# Editing a helical minibinder against a frog death domain protein

An arginine on a target loop stands out at this site, where every other residue belongs to a helix. It is followed by a run of mostly acidic and hydrophobic residues, and further along by a patch of leucines and an isoleucine. The target is a death domain-containing protein from Aquarana catesbeiana, and the binder is a 66-residue minibinder that meets it with two helices. All structures and outcomes here are computed predictions, untested by experiment.

Target sequence: MDPTDKEQPSLGACSCVSDRLKFRSDKILTDEEWLECYNCLKEHVTPNRWKEMMRHLGLREVDIESIFLDHVNFQEARYQMFLLWRIQNGQSASMSKVFHVLDKMELRGCKENVANDLTFNGILVA

Starting binder: SEERRRLEREKDAVMREVVPIVRRMLAIFRAGDQSPAAQAELARLNARRDALLRRYRRLKARLEAQ

In silico complex, binder last:
Amino acid sequence: MDPTDKEQPSLGACSCVSDRLKFRSDKILTDEEWLECYNCLKEHVTPNRWKEMMRHLGLREVDIESIFLDHVNFQEARYQMFLLWRIQNGQSASMSKVFHVLDKMELRGCKENVANDLTFNGILVA
Amino acid sequence: SEERRRLEREKDAVMREVVPIVRRMLAIFRAGDQSPAAQAELARLNARRDALLRRYRRLKARLEAQ
């Protein structure tokens, strides 16, 4: 099971919404659009996999520890992890990176669901 | 041991210094202040946080080696 070795599309996935939208996911998002991205991710990525996603995106374990030391509940902690990631990456933060990470985590279904929601909301376009 | 307890206290103190830095970073970011001054403050806070977390990791490593 080597995702890097098997990044080739499976079974005609080249025409799927998320693959097509990769060309557009590098646009600079407003804060409102970023909040919608967070809400879509929250709907599809389980709490169990959220920390893993944030680590793949570059948050260190100590970053996550610092958030929980402030005694926030997990719902707020998810949001703070996402915001800290955006702060650390500045303009380099992008949904393209998030989609790449979801692929590496074998969460392609989640990636497609998020991409579909964001397309419906007008944030991602073909 | 006494050294282990001292290292634990120092490690915890470092992380407690990080908490208000994160709070301030998030407050600036949530306010939507995109001015160059706010961006410079975020960068300064993040650099200070990063330095504290490097010290935290070194203390953790010393504790694990005991």

On binder helix 1, Met15 and Val19 lie against target Leu69, while Met25, Leu26 and Phe29 cover the patch around target Leu83 and Ile87. Binder Arg23 and Arg30 form salt bridges with target Asp70 and Glu76, respectively. Helix 2 runs past the loop arginine, Arg60, and the nearby target residues Val62, Asp63 and Glu65.

Each round makes one edit to the baseline, the best design so far, and is judged against it.

## Polar groups on helix 2

Round 1 changes binder Tyr56 to Phe, and the result is a large predicted loss. The tyrosine rests on target Val62 and hydrogen bonds to target Glu65. Phenylalanine keeps the ring but lacks the hydroxyl, and the variant has no reliable placement on the target. The hydroxyl appears to matter, although its bond to Glu65 need not be the whole reason.

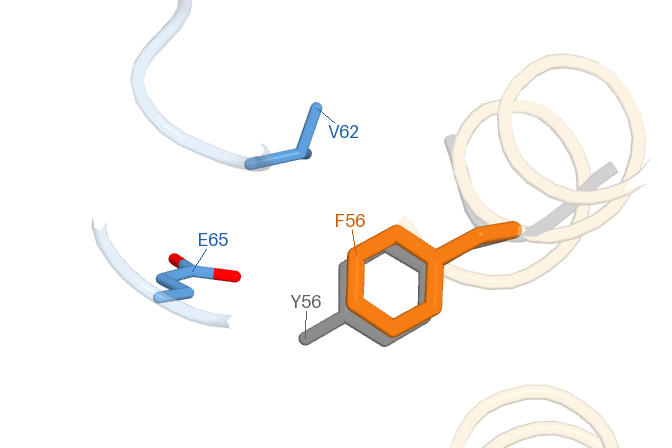
Binder Tyr56 to Phe, overlaid on the earlier pose, with the old side chain in gray, the new one in orange and target Val62 and Glu65 in blue. Throughout, dashed lines are the polar contacts of just the one model drawn; the text follows the consensus of the predictions, so the two can differ.

In round 2, binder Asn46 to Ser gives a design predicted to bind much more weakly. The asparagine only grazes target Gln88, yet with the shorter serine the model cannot settle on a bound arrangement. So faint a contact does not explain the size of the effect.

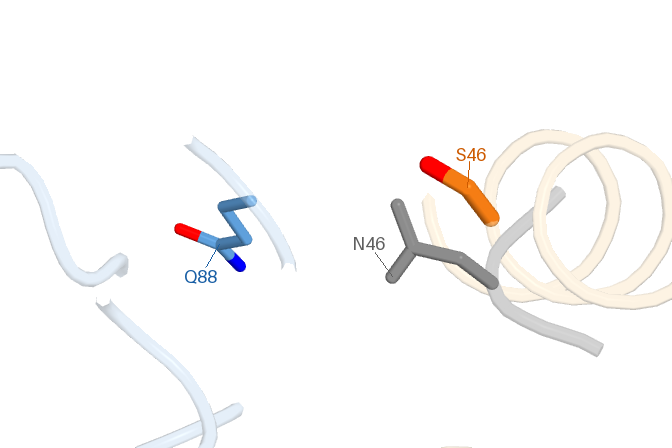
Binder Asn46 to Ser, next to target Gln88.

## The middle of helix 1

Round 3 takes binder Arg23 to Tyr, for a large predicted loss. The arginine forms a salt bridge with target Asp70, which a neutral aromatic ring cannot reproduce. The binder's position becomes uncertain, suggesting that this charge pair helps to locate helix 1.

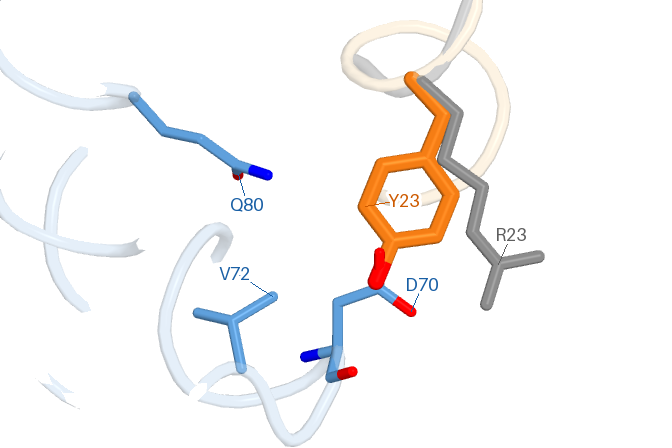
Binder Arg23 to Tyr, laid onto the earlier pose near target Asp70, Val72 and Gln80.

With binder Met25 to Leu in round 4, the design is predicted to bind far more weakly. Methionine lies against target Ile87, whereas the leucine variant yields no trustworthy complex. Both side chains are hydrophobic, so shape is the likelier cause: an unbranched, flexible chain may reach Ile87 in a way that a shorter, forked one cannot.

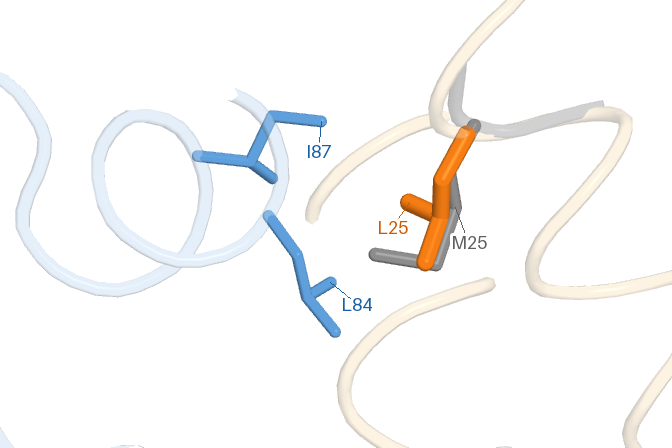
Binder Met25 to Leu, overlaid on the earlier pose with target Leu84 and Ile87.

Round 5 changes binder Arg23 to Thr, and the predicted loss is large. Threonine is short and uncharged, so it cannot form the salt bridge to target Asp70, and the docking is unreliable. A small polar residue now fares as poorly as a large aromatic one, which points to a need for arginine's charge and reach.

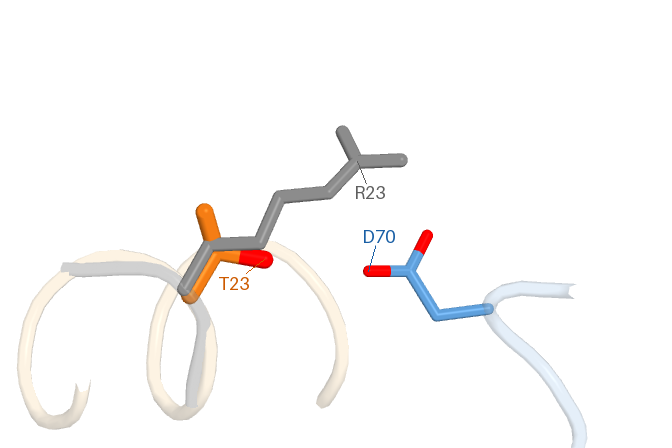
Binder Arg23 to Thr, placed on the earlier pose beside target Asp70.

## The margins of helix 2

Binder Lys60 to Ala, in round 6, brings a large predicted loss. The lysine has no stable target contact in the starting design, but trimming it to a methyl group leaves the binder without a dependable placement. No broken contact accounts for this.

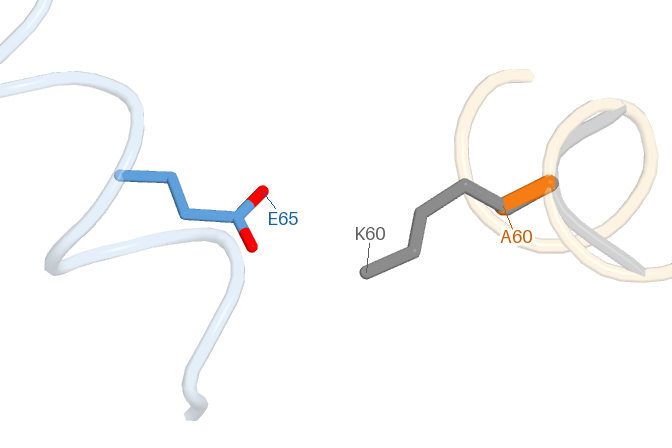
Binder Lys60 to Ala, overlaid on the earlier pose with target Glu65.

Round 7 tries binder Lys60 to Leu, and predicted binding is about unchanged. Neither residue touches the target consistently. Elsewhere, binder Val19, Leu26 and Leu53 pick up packing against target Ser66, Leu84 and Arg60, respectively, while binder Tyr56 loses its hydrogen bond to target Glu65. Set beside alanine, this suggests that side-chain bulk may count for more than charge here. The starting design remains the baseline.

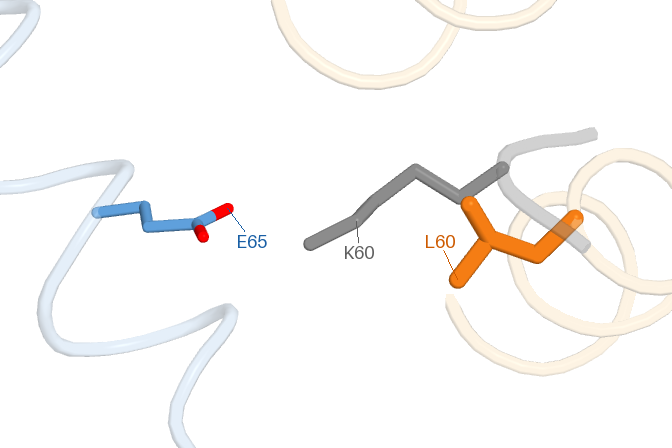
Binder Lys60 to Leu, shown with target Glu65.

Round 8 changes binder Ala47 to Arg and yields a predicted gain. Neither the alanine nor the arginine holds a lasting contact with the target, so the contacts offer no explanation. An extra positive charge might suit the largely acidic site from a distance, or act within the binder itself, but both ideas are conjecture. Arg47 is carried into the baseline.

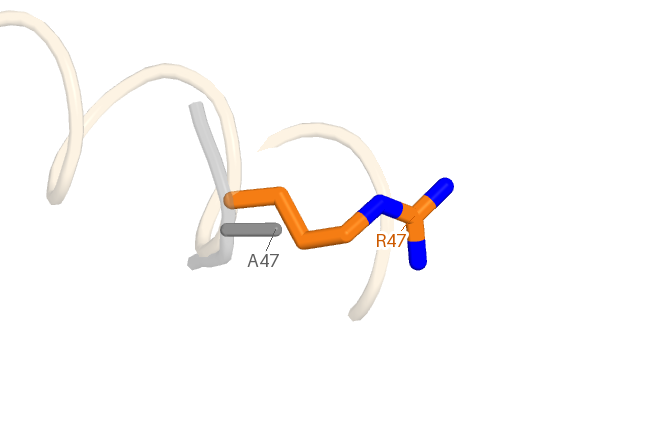
Binder Ala47 to Arg, with no target residue near enough to draw.

## Around target Ile87 and Arg60

In round 9, binder Met25 to Ile produces a large predicted loss. The methionine's packing on target Ile87 gives way to a complex too uncertain to read. Isoleucine branches closer to the backbone than leucine does, and neither substitutes for methionine. This supports the inference that the position needs length and flexibility as well as hydrophobicity.

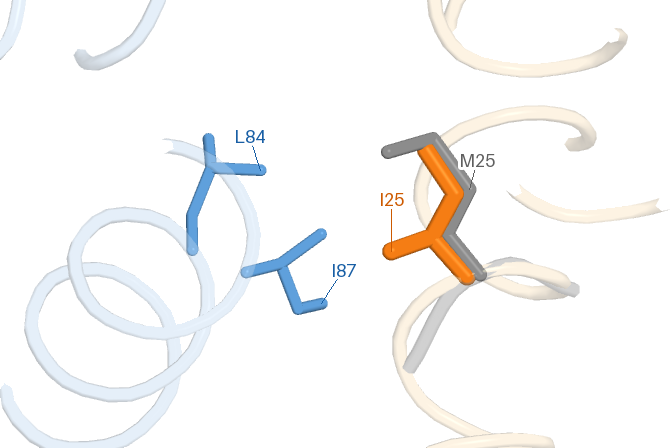
Binder Met25 to Ile, laid onto the earlier pose beside target Leu84 and Ile87.

Round 10 takes binder Asp50 to Thr, and the variant is predicted to bind more weakly. The aspartate forms a salt bridge with target Arg60, while threonine makes no persistent contact. Binder Arg49 and Arg57 also lie close to that target arginine, so removing the acid probably leaves a cluster of positive charges less well balanced.

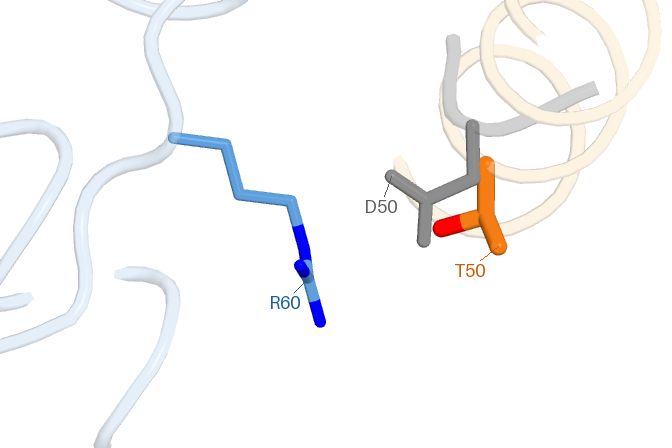
Binder Asp50 to Thr, facing target Arg60.

Binder Arg57 to Ile follows in round 11, with a large predicted loss. The arginine sits near the like charge of target Arg60, but it also leans on target Val62. Isoleucine engages neither, and any relief from repulsion evidently does not compensate. A hydrophobic, beta-branched residue may suit this helical position less well than a long polar one.

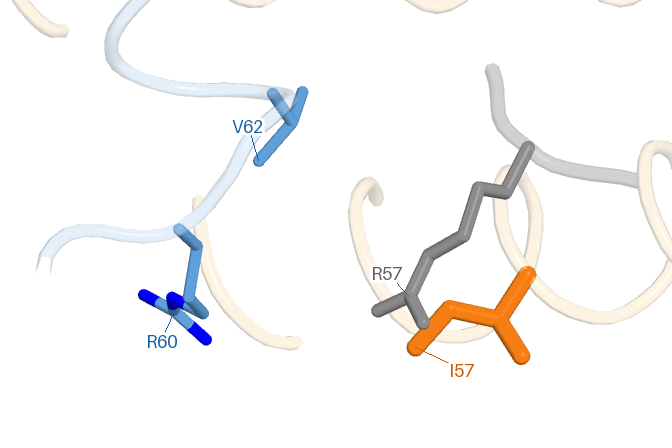
Binder Arg57 to Ile, with target Arg60 and Val62.

Round 12 changes binder Phe29 to Tyr, and the design is predicted to bind much more weakly. The ring still lies against target Leu83, Arg86 and Ile87, and the tyrosine adds a hydrogen bond to Arg86. Binder Val19 and Leu26 also gain packing on target Ser66 and Leu84. However, the neighbouring binder Arg30 loses its salt bridge with target Glu76. That loss, or the cost of bringing a hydroxyl into a mostly nonpolar patch, may outweigh the additions.

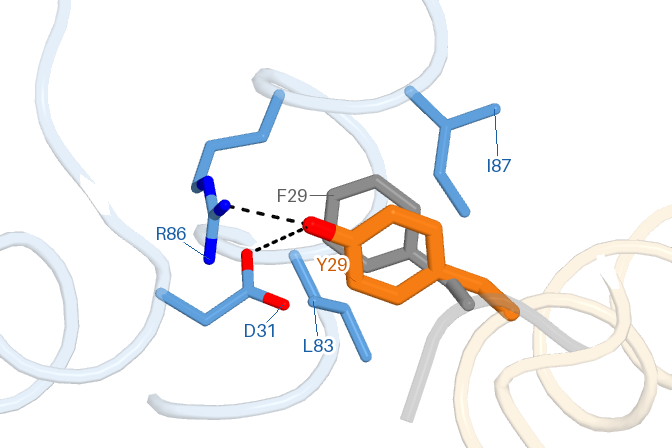
Binder Phe29 to Tyr, among target Asp31, Leu83, Arg86 and Ile87.

## Helix 2 opposite target Glu61, Val62 and Glu65

Round 13 takes binder Lys60 to His, at a large predicted loss. In the current baseline, which carries Arg47, the lysine forms a salt bridge with target Glu65. Histidine, shorter and mostly neutral, keeps no regular contact, although binder Leu53 gains packing on target Arg60. The missing bridge may contribute, but leucine is tolerated in the starting design, so charge alone does not explain this position.

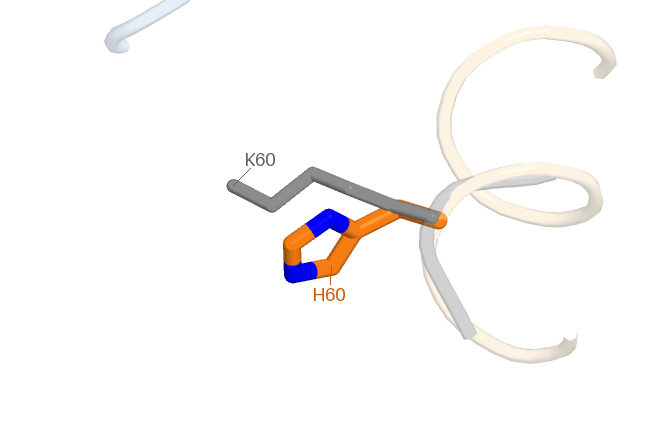
Binder Lys60 to His, with the old binder laid onto the new pose and no target residue close enough to draw.

Round 14 applies binder Tyr56 to Phe to the Arg47 baseline, and the outcome is a predicted loss. Both rings rest on target Val62, and the tyrosine shows no hydrogen bond to the target in this baseline. The variant even adds packing from binder Val19 and Leu26 to target Ser66 and Leu84, plus a hydrogen bond from binder Arg49 to target Gln88. These contacts leave the loss unexplained, but tyrosine is preferred in both backgrounds.

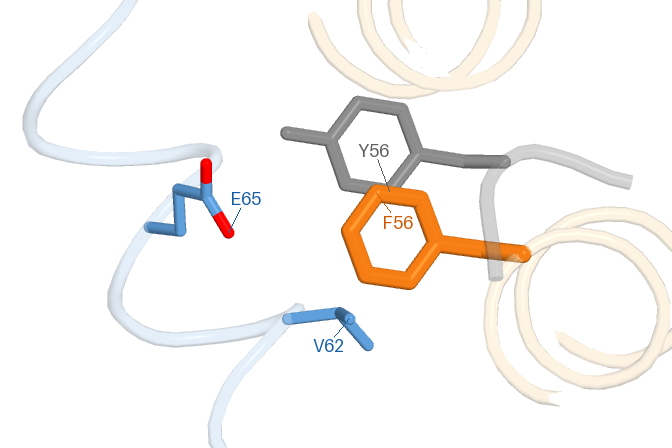
Binder Tyr56 to Phe, beside target Val62 and Glu65.

With binder Leu53 to Asp in round 15, the design is predicted to bind more tightly. Leucine touches only target Val62. Aspartate keeps that contact, lies against target Arg60 and hydrogen bonds to the backbone of target Glu61 and Val62. These two residues begin a helix, where backbone NH groups typically lack partners, so the carboxylate probably acts as a cap.

Elsewhere, binder Val18, Val19 and Val22 gain packing on target Val62, Ser66 and Leu84, respectively, and binder Arg57 is no longer close to target Arg60. Asp53 joins Arg47 in the baseline.

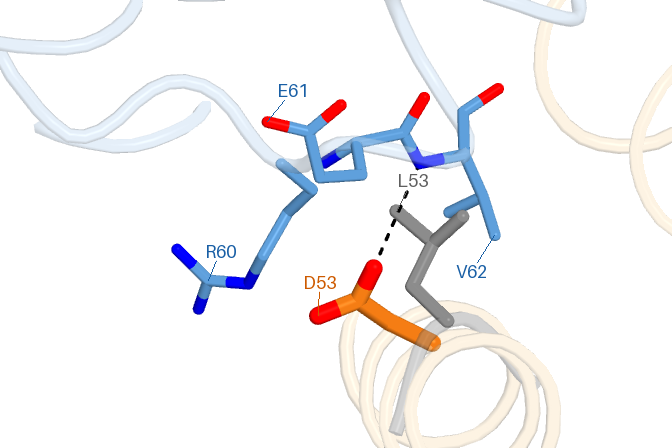
Binder Leu53 to Asp, with the old binder laid onto the new pose near target Arg60, Glu61 and Val62.

Round 16 reverses a charge, binder Arg57 to Glu, for a predicted gain. The arginine has no firm target contact by this stage, and the glutamate sits near the like charge of target Glu61, which should not help in itself. The benefit may be indirect. Binder Asp53 now forms a salt bridge with target Arg60, while giving up its hydrogen bond to the Val62 backbone. Binder Arg49 gains a hydrogen bond to target Gln88 and loses packing on target Asp63.

Unlike isoleucine, tried on an earlier baseline, glutamate keeps the position polar and helix-friendly, and it may make this stretch more welcoming to target Arg60. Glu57 is carried forward.

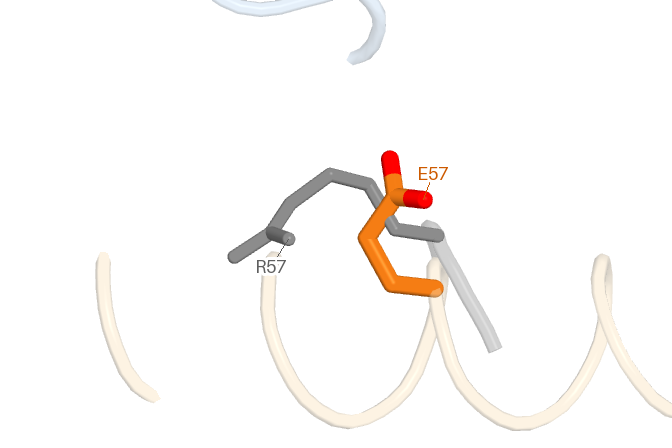
Binder Arg57 to Glu, with no target residue within drawing distance.

## The centre and rim of the interface

Round 17 changes binder Val22 to Thr, and predicted binding holds roughly level. Valine contacts target Leu84, whereas the similarly shaped threonine hydrogen bonds to target Ser66. Binder Arg49 takes up packing on Leu84 and loses its hydrogen bond to target Gln88. The polar and nonpolar exchanges seem to cancel, and the baseline keeps Val22.

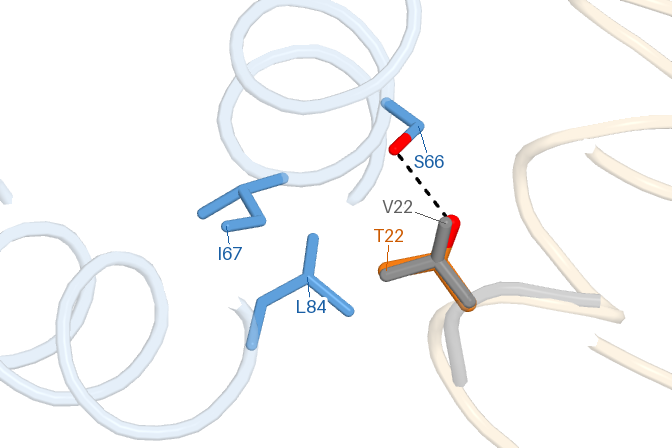
Binder Val22 to Thr, among target Ser66, Ile67 and Leu84.

Binder Lys60 to Tyr, in round 18, makes little difference to predicted binding. The lysine now pairs with target Glu61, and tyrosine gives up that salt bridge without finding a stable partner. Binder Tyr56 also loses its hydrogen bond to Glu61. In return, binder Glu57 no longer sits near that acid, binder Lys11 bridges to target Glu65, and binder Arg49 regains packing on target Asp63. These shifts plausibly offset each other, and Lys60 stays.

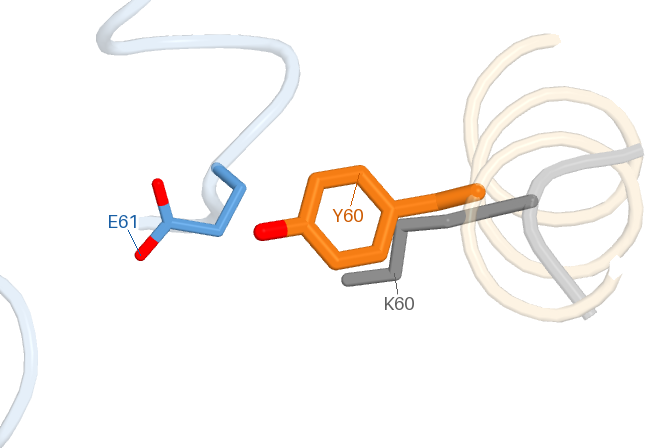
Binder Lys60 to Tyr, shown with target Glu61.

Round 19 takes binder Leu42 to Glu, with no appreciable predicted change. Either side chain only brushes target Ile87, which may be why a charge is tolerated here. Around target Glu61, the hydrogen bond from binder Tyr56 and the salt bridge from binder Lys60 disappear, as does the close approach of binder Glu57. The edit is not kept.

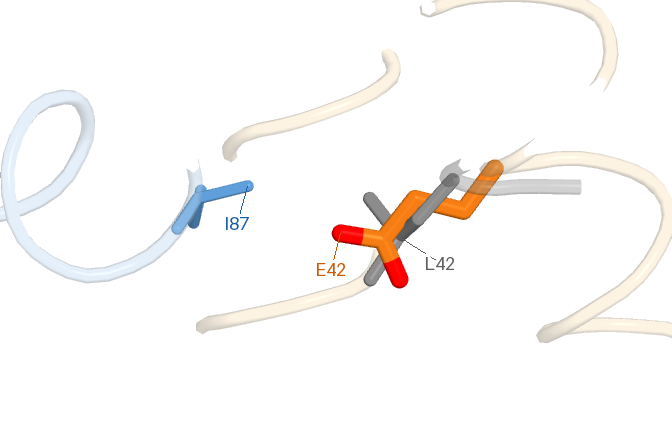
Binder Leu42 to Glu, near target Ile87.

## The whole interface

The best design is the baseline from round 16, which combines Ala47 to Arg, Leu53 to Asp and Arg57 to Glu. It is predicted to bind much more tightly than the starting design, and its interface is modelled with confidence.

Final binder: SEERRRLEREKDAVMREVVPIVRRMLAIFRAGDQSPAAQAELARLNRRRDALDRRYERLKARLEAQ

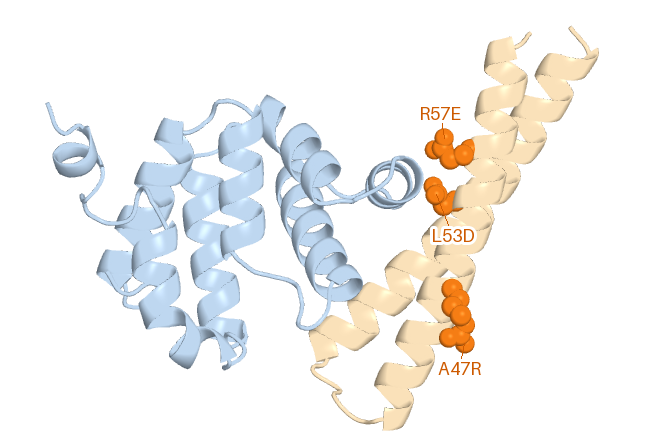
The final complex, with the target in pale blue, the binder in pale orange and the side chains that differ from the start as orange spheres.

On helix 1, the predictions favor a hydrophobic face supported by arginines. Binder position 25 does best with flexible methionine against target Ile87, and position 29 with phenylalanine against target Leu83, Arg86 and Ile87. Position 23 calls for a long, positive side chain to meet target Asp70. Binder Met15, Val18, Val19 and Leu26 add packing, and Arg30 pairs with target Glu76, although no edit tests these positions.

On helix 2, the predictions favor acids around target Arg60: aspartate at binder positions 50 and 53 for direct pairing, with glutamate at 57 apparently helping indirectly. Tyrosine is preferred at 56, where in the final model it rests on target Val62 and hydrogen bonds to target Glu61 and Glu65. Binder Asn46 and Arg47 are favored for reasons the contacts do not reveal. Binder position 60 accepts lysine, leucine or tyrosine in the backgrounds tried, while positions 22 and 42 tolerate threonine and glutamate, respectively.

The predictions argue against branched replacements for binder Met25, neutral replacements for Arg23 or Asp50, serine at 46, isoleucine at 57, and alanine or histidine at 60. They also argue against treating phenylalanine and tyrosine as interchangeable, since adding the hydroxyl at 29 and removing it at 56 each bring a predicted loss.